Student: The target is the molybdopterin synthase sulfur carrier subunit from Marinagarivorans, and the binder is an 80-residue minibinder. These are the two sequences we start from.
Target: MSSIKLCFFAALSESLGVRDENYPLDSTISLDALKKALTQRGQHWQALADPSILCAINQEMAAGNPDINPNDEVAFFPPVTGG
Starting binder: SEEEEEEEEVKEIKKLIKLLEKIAKKAEKKVAKLKKKKKEAEDEEEKEEAEKEIAALEYFIKTIKQLIIIEKEELARLSN

Folding the sequences together gives this model.
């Protein structure tokens, strides 16, 4: 069984109640598909739908709607003040 | 125990800081490469595309560095 590692930072990790988790994934999906699946978990996961959320895949900034493969690491960052 | 919880929190924050630092370094390297591409670009469309990418990465780097500051401040609070 393959998975990806999800990481959440700062206010985002506080609101979700998790800093990281292993998410089962056996095949390629898009970043948008991953976000959709996560927001369907419940009310407090809706924070990931905010367009100001930034993402990294394997420690690189995600632009647009890139693919995510098994064994990837996906990080989500909240906006910071002053923006 | 409370002491055990703080030690685990400290270890997790240190891991997060290391990850954020790696992410910022990779983004900075990409900015440097894009600035070279922009300088060498022959047409305006190529220059504008590089400028948009650079701006996005610089905003991303600013966000990551502010998160590093936040996490380092929390680490300091737990270590006093």
């Amino acid at each position: 069984m393959s998975s990806i590692k999800l990481c959440f930072f700062a206010a985002l990790s506080e609101s979700l109640g998790v800093r990281d988790e292993n998410y089962p994934l056996d095949s390629t999906i898009s970043l948008d598909a991953l976000k959709k699946a996560l927001t369907q978990r419940g009310q407090h996961w809706q924070a990931l739908a905010d367009p100001s959320i930034l993402c990294a895949i394997n420690q690189e900034m995600a632009a647009g709607n890139p693919d995510i493969n098994p064994n990837d690491e996906v990080a989500f960052f909240p906006p910071v003040t002053g923006g | 125990s409370e002491e055990e919880e703080e030690e685990e929190e400290v270890k997790e924050i240190k891991k997060l800081i290391k990850l954020l630092e790696k992410i910022a370094k990779k983004a900075e390297k990409k900015v440097a490469k894009l600035k070279k591409k922009k300088k060498e670009a022959e047409d305006e469309e190529e220059k504008e595309e590089a400028e948009k990418e650079i701006a996005a990465l610089e905003y991303f780097i600013k966000t990551i560095k502010q998160l590093i500051i936040i996490e380092k401040e929390e680490l300091a609070r737990l270590s006093n």
How does the starting design sit?

Tutor: Two binder helices lie against the target. On helix 1, E9 forms a salt bridge with target R19, L16, L19 and L20 rest on target F9, and K22, I23 and K26 gather around target Q59. On helix 2, L57, Y59, F60 and T63 cover target L54 and M61 between them, while I64 and L67 meet target F77, and Q66 and L67 reach target V80. So the target offers a largely greasy surface with charged residues, such as R19 and D20, near one edge. Both the structures and the verdicts on binding are computed: each verdict comes from scoring the interface of a predicted structure, and nothing here is measured.

Student: Let's begin with I23V. I23 is on helix 1, touching target Q59 and F77. What does a slightly smaller side chain do there?

Tutor: I23V leaves predicted binding essentially unchanged, so the starting design remains the best design so far. V23 still rests on target Q59 but no longer reaches F77. The lost methylene probably accounts for that missing contact, and the model treats it as a minor matter.

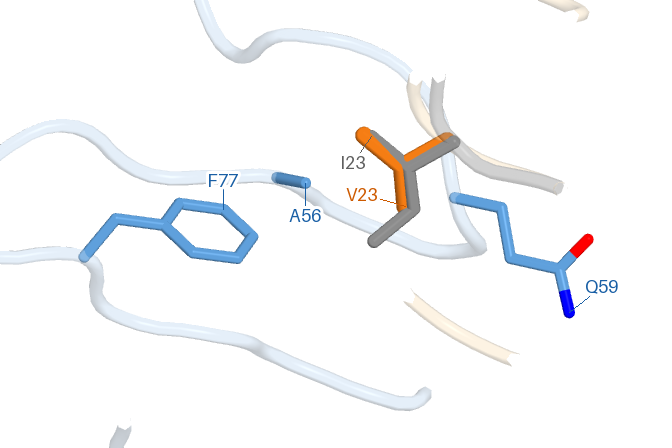
Close-up of I23V, with the old side chain in gray, the new one in orange and target residues A56, Q59 and F77 in blue. Throughout, dashed lines are the polar contacts of just the one model drawn; some don't hold up in repeat predictions, and the text doesn't count them.

Student: Next is L16R, also on helix 1. L16 lies on target F9 and R19. Isn't it risky to put a positive charge beside an arginine?

Tutor: L16R makes predicted binding stronger, and it becomes the best design so far. R16 keeps the contacts with target F9 and R19 and adds a hydrogen bond to the backbone of target F8. That new bond is a likely reason for the gain, since leucine's side chain cannot form one. The one loss is L67's contact with target V80.

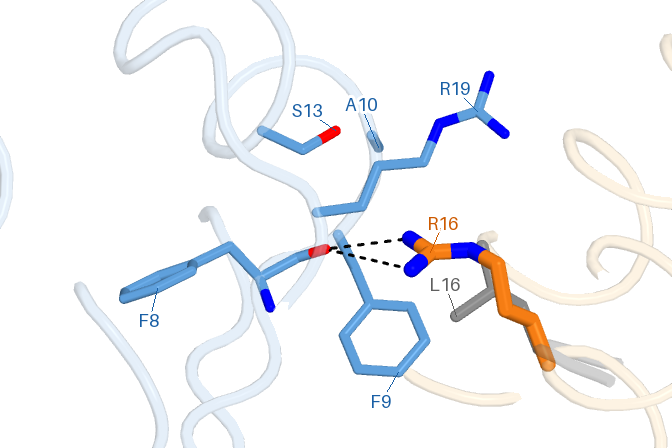
Close-up of L16R with target residues F8, F9, A10, S13 and R19.

Student: With R16 in place, take L19F/L57K/K62E. L19 now touches only target Q59, L57 sits on target M61, and K62 hydrogen-bonds to the backbone of target G83.

Tutor: L19F/L57K/K62E brings no real change in the modelled interaction, so the L16R design stays in front. F19 spreads over target F9, Q59, E73 and A75, and K57 still covers M61. E62, however, has no steady contact with the target. Elsewhere, K30 gains a salt bridge with target E60, while I23 loses F77. Gains and losses may cancel, but the three mutations can't be judged separately.

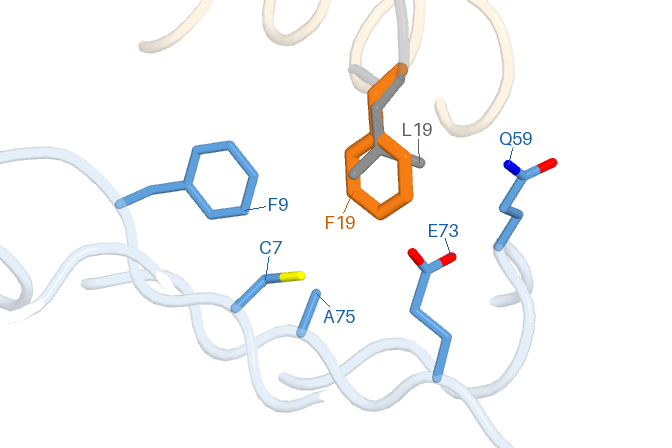
Close-up of L19F with target residues C7, F9, Q59, E73 and A75.

Student: What about L19S/F60Y/I64Y? F60 sits among target L54, M61 and F77, and I64 also touches F77.

Tutor: L19S/F60Y/I64Y makes predicted binding much weaker, and the best design so far is unchanged. The model can't place this variant reliably, so there are no new contacts to interpret. All three mutations bring polar groups to positions that had purely greasy side chains, which may be part of the trouble, though this step can't say which one matters most.

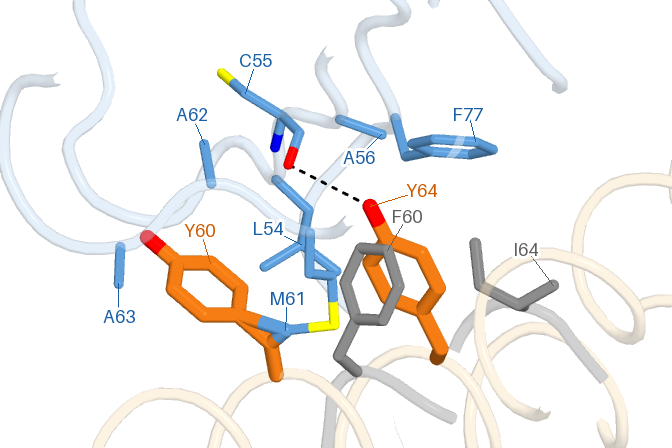
Close-up of F60Y and I64Y with target residues L54, C55, A56, M61, A62, A63 and F77.

Student: An arginine works at position 16. Does L20R work too, one helical turn along, where L20 lies against target F9 and F77?

Tutor: L20R weakens the modelled interaction severely, so L20 stays. Again the prediction gives no dependable pose. What is lost is a leucine between two phenylalanines, and a charged side chain is probably a poor substitute in such greasy company.

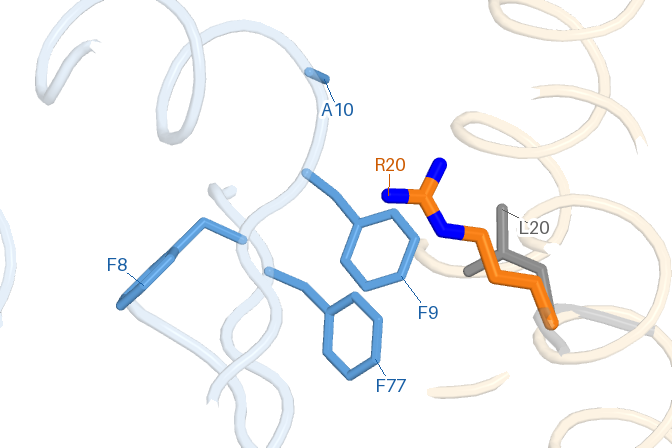
Close-up of L20R, with the variant laid onto the earlier design's pose, and target residues F8, F9, A10 and F77.

Student: Then perhaps more grease helps. T63F is on helix 2, where T63 touches target L54 and V80.

Tutor: T63F also makes predicted binding much weaker, and it is not kept. Yet F63 touches more of the target than T63 does: L54, F77, P78 and V80. Its neighbours pay for it, as I23 loses F77, Y59 loses L54 and Q66 loses V80. The ring may simply be too bulky for this spot, so a longer list of contacts is no guarantee of a better interface.

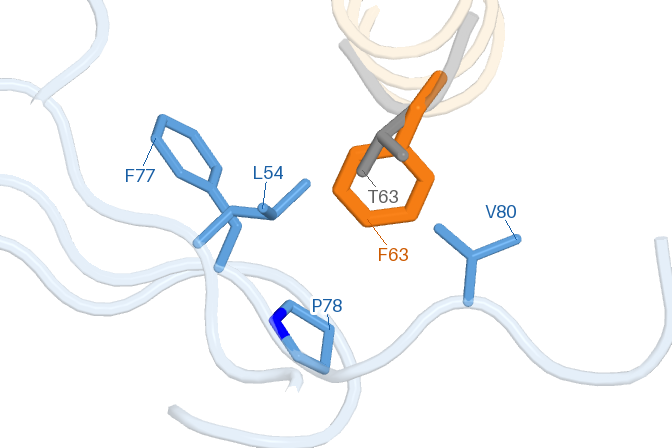
Close-up of T63F with target residues L54, F77, P78 and V80.

Student: Now L19I/F60S/I64P, which touches the same three positions as an earlier step.

Tutor: L19I/F60S/I64P leaves the modelled interaction far weaker, and the L16R design still leads. I19 moves onto target F9 and gives up Q59. S60 makes only slight contact with L54 and M61 and loses F77, while P64 swaps F77 for M61. Serine is probably too small to replace phenylalanine's coverage, and proline is generally disruptive within a helix, but the step doesn't separate those effects.

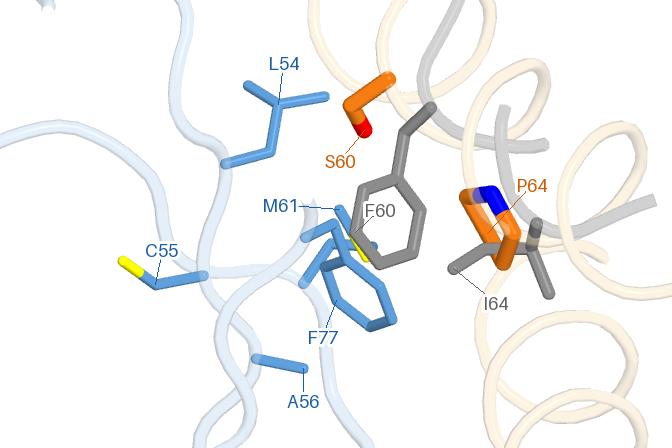
Close-up of F60S and I64P with target residues L54, C55, A56, M61 and F77.

Student: K22R/I23V/A55E is next. K22 lies on target Q59, and A55, on helix 2, has no steady contact.

Tutor: K22R/I23V/A55E leaves predicted binding about where it was, so nothing carries forward. R22 still rests on target Q59, V23 keeps Q59 but not F77, and E55 stays clear of the target. L67 regains V80 while T63 loses it, and L19 lets go of Q59. With such modest exchanges, a level result is unsurprising.

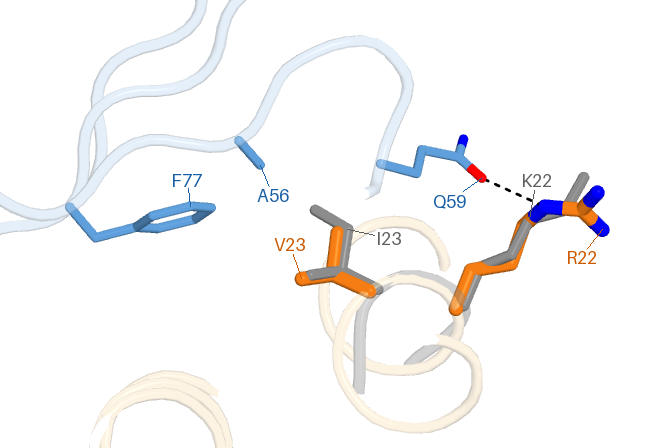
Close-up of I23V and K22R with target residues A56, Q59 and F77.

Student: Try L19F/K22R/E71Y. E71 is towards the end of helix 2, only grazing target F9 and A10.

Tutor: L19F/K22R/E71Y gives stronger predicted binding, and all three mutations join L16R in the best design so far. F19 covers target F9, Q59, E73 and A75, and R22 remains on Q59. Y71 settles on F9 and hydrogen-bonds to the backbone of A10. Nearby, R16 gains a salt bridge with target D20, and L67 and I70 both touch V80, though T63 loses it. The added aromatic surface plausibly helps, but the credit belongs to the group.

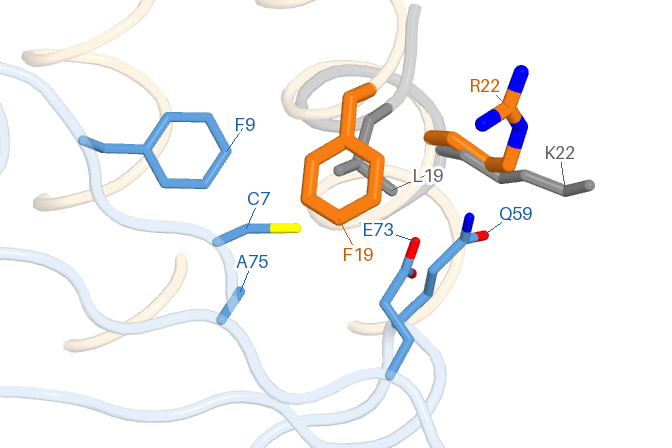
Close-up of L19F and K22R with target residues C7, F9, Q59, E73 and A75.

Student: From this design, how does L57I fare? L57 is the helix 2 residue resting on target M61.

Tutor: L57I makes no appreciable difference to predicted binding, and L57 is retained. I57 keeps the contact with M61, though the neighbouring A56 loses its own. The two side chains are equally greasy and nearly the same size, which fits the flat result.

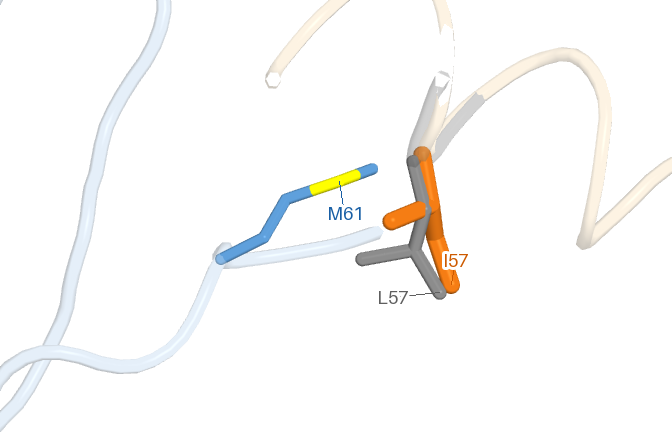
Close-up of L57I with target residue M61.

Student: And R16Q/F19L/Y71L? That alters three residues that arrived in the two improvements.

Tutor: R16Q/F19L/Y71L holds the modelled interaction roughly level, so the best design so far keeps R16, F19 and Y71. Q16 retains the hydrogen bond to the backbone of target F8 and adds one to R19, but the salt bridge with D20 goes. L19 holds F9, Q59 and E73, picks up C7 and loses A75. L71 hardly meets F9 and loses the bond to A10, while binder E74 gains a salt bridge with target R19. Perhaps the new polar contacts offset the losses. Either way, the aromatics at 19 and 71 look less essential than the previous improvement might suggest.

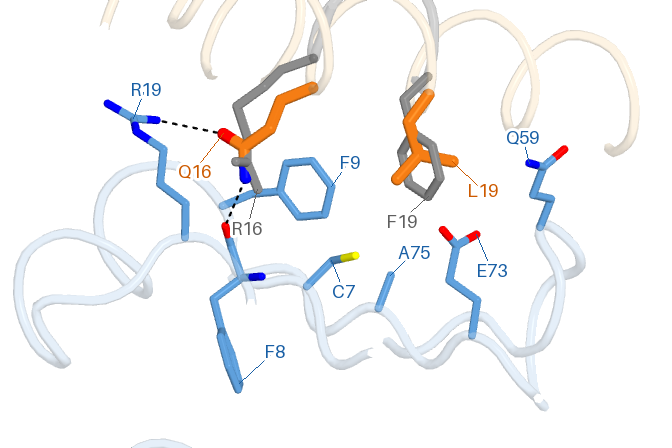
Close-up of R16Q and F19L with target residues C7, F8, F9, R19, Q59, E73 and A75.

Student: Back to position 23, with I23Y. Could a large aromatic reach further than isoleucine?

Tutor: I23Y does reach further, but predicted binding is weaker, and I23 stays. Y23 keeps target Q59 and F77, adds A56 and A75, and hydrogen-bonds to E73. Meanwhile F19 loses Q59 and A75, and R16 loses R19. The bigger side chain probably competes with F19 for the same patch of target.

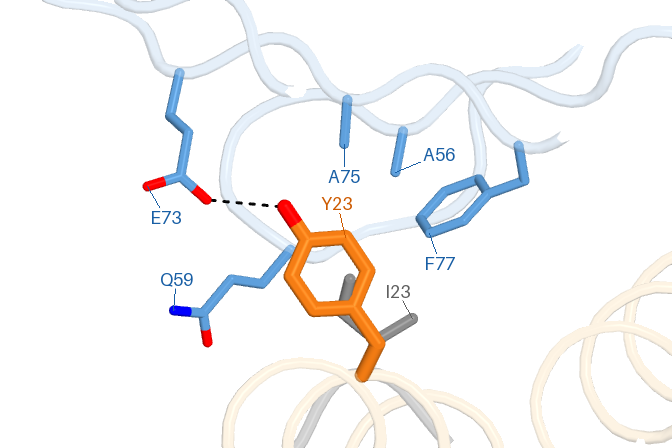
Close-up of I23Y with target residues A56, Q59, E73, A75 and F77.

Student: R16W/R22D/I23T changes three helix 1 positions together. What happens?

Tutor: R16W/R22D/I23T weakens the modelled interaction, so it is set aside. W16 still lies on target F9 and R19 but has lost the hydrogen bond to F8 and the salt bridge with D20. D22 scarcely meets Q59, and T23 no longer touches F77. K26 gains a hydrogen bond to the backbone of target N58. The lost polar and charged contacts may outweigh that one, though blame can't be divided among the mutations.

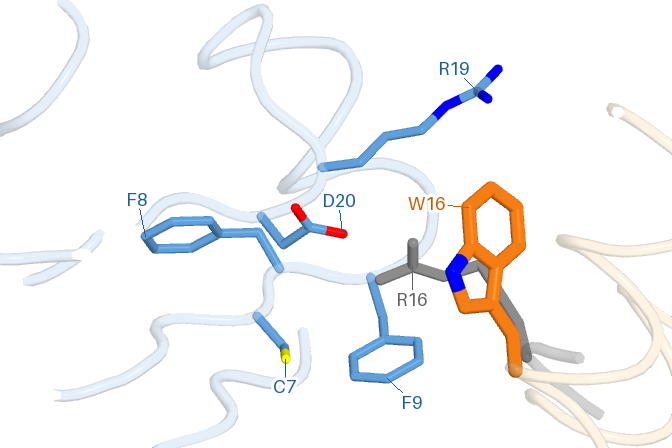
Close-up of R16W with target residues C7, F8, F9, R19 and D20.

Student: L20V is gentler than the arginine tried there before. Is the position still sensitive?

Tutor: L20V gives weaker predicted binding, so L20 remains. V20 keeps target F9 but loses F77. Valine is greasy like leucine but smaller, so size as well as polarity appears to count here.

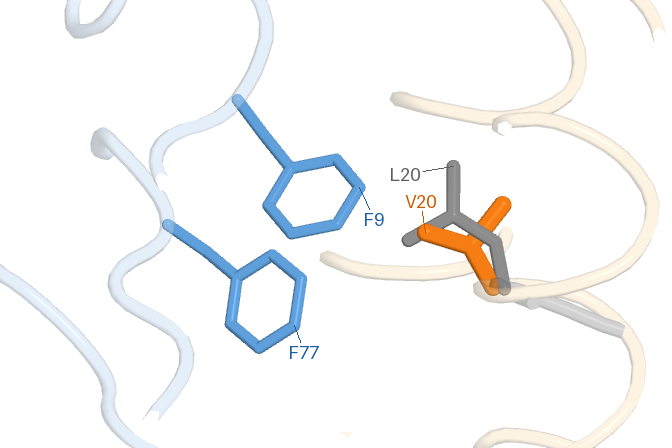
Close-up of L20V with target residues F9 and F77.

Student: Does the same trimming matter in L57V, over target M61?

Tutor: L57V leaves the modelled interaction practically unaltered, and the best design so far stands. V57 still covers M61, and only A56's contact with that residue disappears. The position seems to tolerate a smaller side chain as long as M61 stays covered.

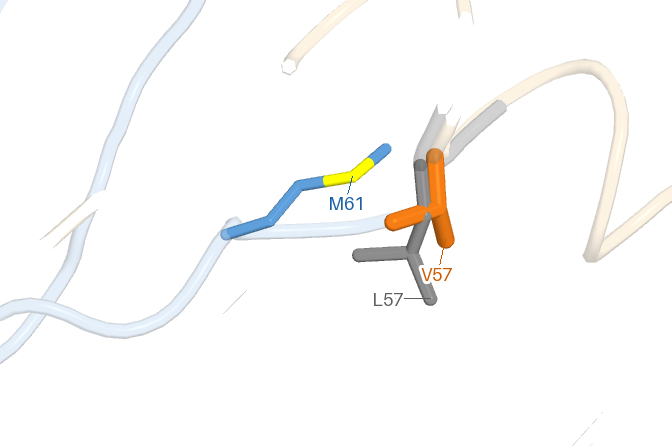
Close-up of L57V with target residue M61.

Student: Consider R22F/K26L/L67F. R22 and K26 both lie on target Q59, and L67 touches F77, P78 and V80.

Tutor: R22F/K26L/L67F causes a large drop in predicted binding and goes no further. On paper the contacts look healthy: F22 and L26 stay on Q59, and F67 keeps all three of its partners and adds A10. Only I70's contact with V80 is lost. The contacts don't explain a drop of this size, and the step can't assign it to one mutation.

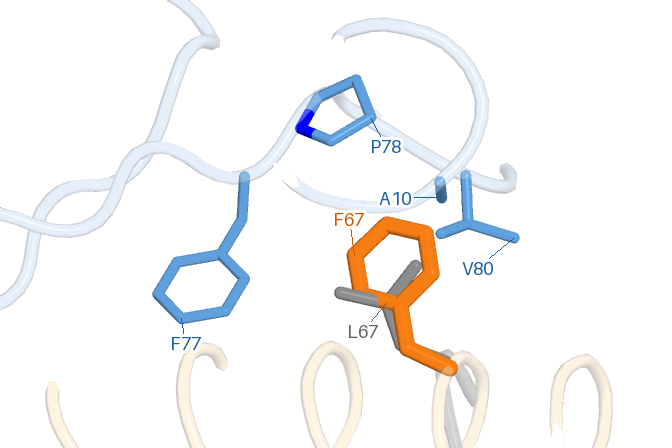
Close-up of L67F with target residues A10, F77, P78 and V80.

Student: What of R16F/F19L/Q66L? Q66 is the helix 2 residue on target V80.

Tutor: R16F/F19L/Q66L makes the modelled interaction weaker, and R16, F19 and Q66 stay. F16 keeps target F9 and R19 but loses the F8 hydrogen bond and the D20 salt bridge. L19 drops E73 and A75, L66 stays on V80, and I70 leaves it. E12 does gain a salt bridge with target R19. Losing arginine's polar contacts is a plausible contributor, as it is with tryptophan at 16.

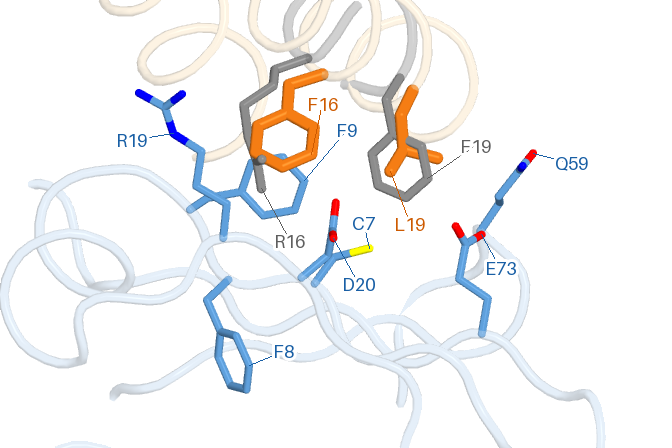
Close-up of R16F and F19L with target residues C7, F8, F9, R19, D20, Q59 and E73.

Student: And R16V/I23S/L67F?

Tutor: R16V/I23S/L67F makes predicted binding much weaker, so none of it is kept. V16 touches only target F9, having lost R19, D20 and the bond to F8. S23 keeps Q59 but not F77. F67 again adds A10 to its usual partners, and K26 gains a hydrogen bond to the backbone of N58 and a contact with E60. Small side chains at 16 and 23 probably give up too much, but position 67 changes as well, so the cause stays shared.

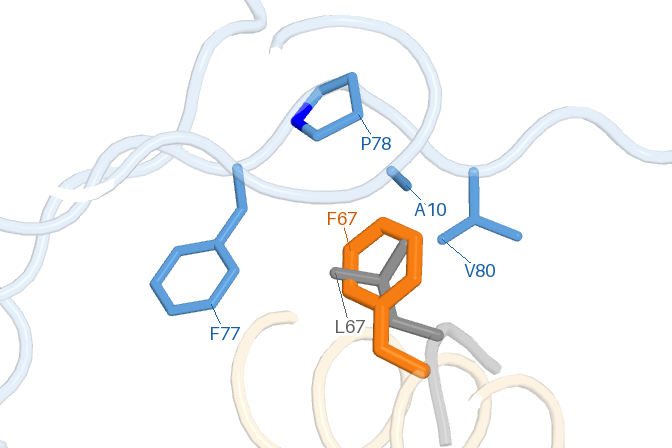
Close-up of L67F with target residues A10, F77, P78 and V80.

Student: F60Y appeared earlier alongside two other mutations. What does it do alone?

Tutor: F60Y alone makes predicted binding weaker, and F60 is kept. Y60 still touches target L54, M61 and F77, and the only listed loss is I70's contact with V80. The contacts say little, but the added hydroxyl may be unwelcome against such a greasy surface.

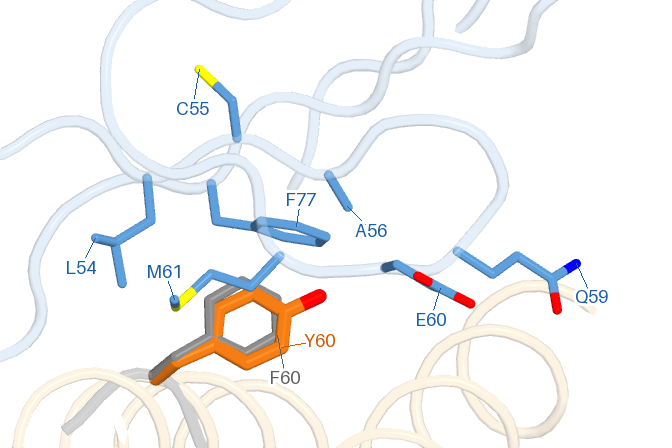
Close-up of F60Y with target residues L54, C55, A56, Q59, E60, M61 and F77.

Student: So which design finishes on top?

Tutor: It is the starting design plus L16R/L19F/K22R/E71Y, and its predicted binding is far stronger than the start's, with a confidently modelled interface.
Best design overall: SEEEEEEEEVKEIKKRIKFLERIAKKAEKKVAKLKKKKKEAEDEEEKEEAEKEIAALEYFIKTIKQLIIIYKEELARLSN

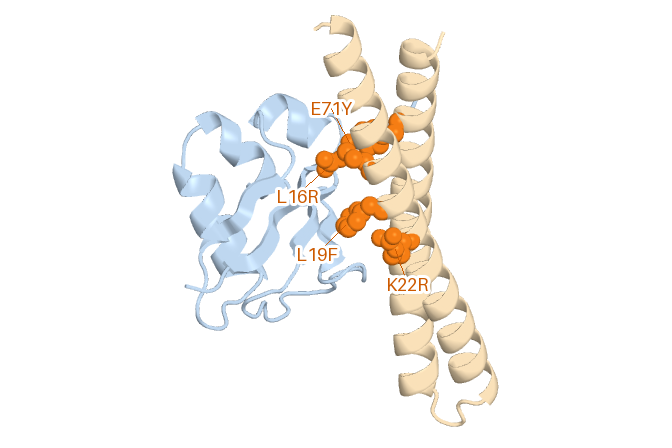
The whole final complex, with the target in pale blue, the binder in pale orange and the side chains that differ from the start as orange spheres.

Student: What, then, does this target want from a binder?

Tutor: The predictions favor a greasy core with a polar contact at its edge. At 20, facing target F9 and F77, they favor leucine: valine is weaker and arginine far worse. At 60, among L54, M61 and F77, they favor phenylalanine, since even tyrosine costs something. Position 63 is best kept modest, because phenylalanine there does serious harm.

At 16, the predictions favor a side chain that can hydrogen-bond to the backbone of target F8. Arginine helps on its own, and glutamine holds level in company, while tryptophan, phenylalanine and valine all appear in weaker combinations. At 23, a mid-sized greasy residue suits: isoleucine and valine rank alike, tyrosine is weaker, and threonine and serine appear only in losing groups. Position 57 is forgiving, provided target M61 stays covered.

Some lessons remain open. F19, R22 and Y71 arrive together in an improvement, yet leucines at 19 and 71, alongside Q16, rank about the same. Phenylalanine at 67 appears in two much weaker variants, never alone, so caution there is reasonable but unproven. Above all, avoid charge in the greasy core, and don't trade a well-fitted side chain for a bulkier one just to touch more of the target.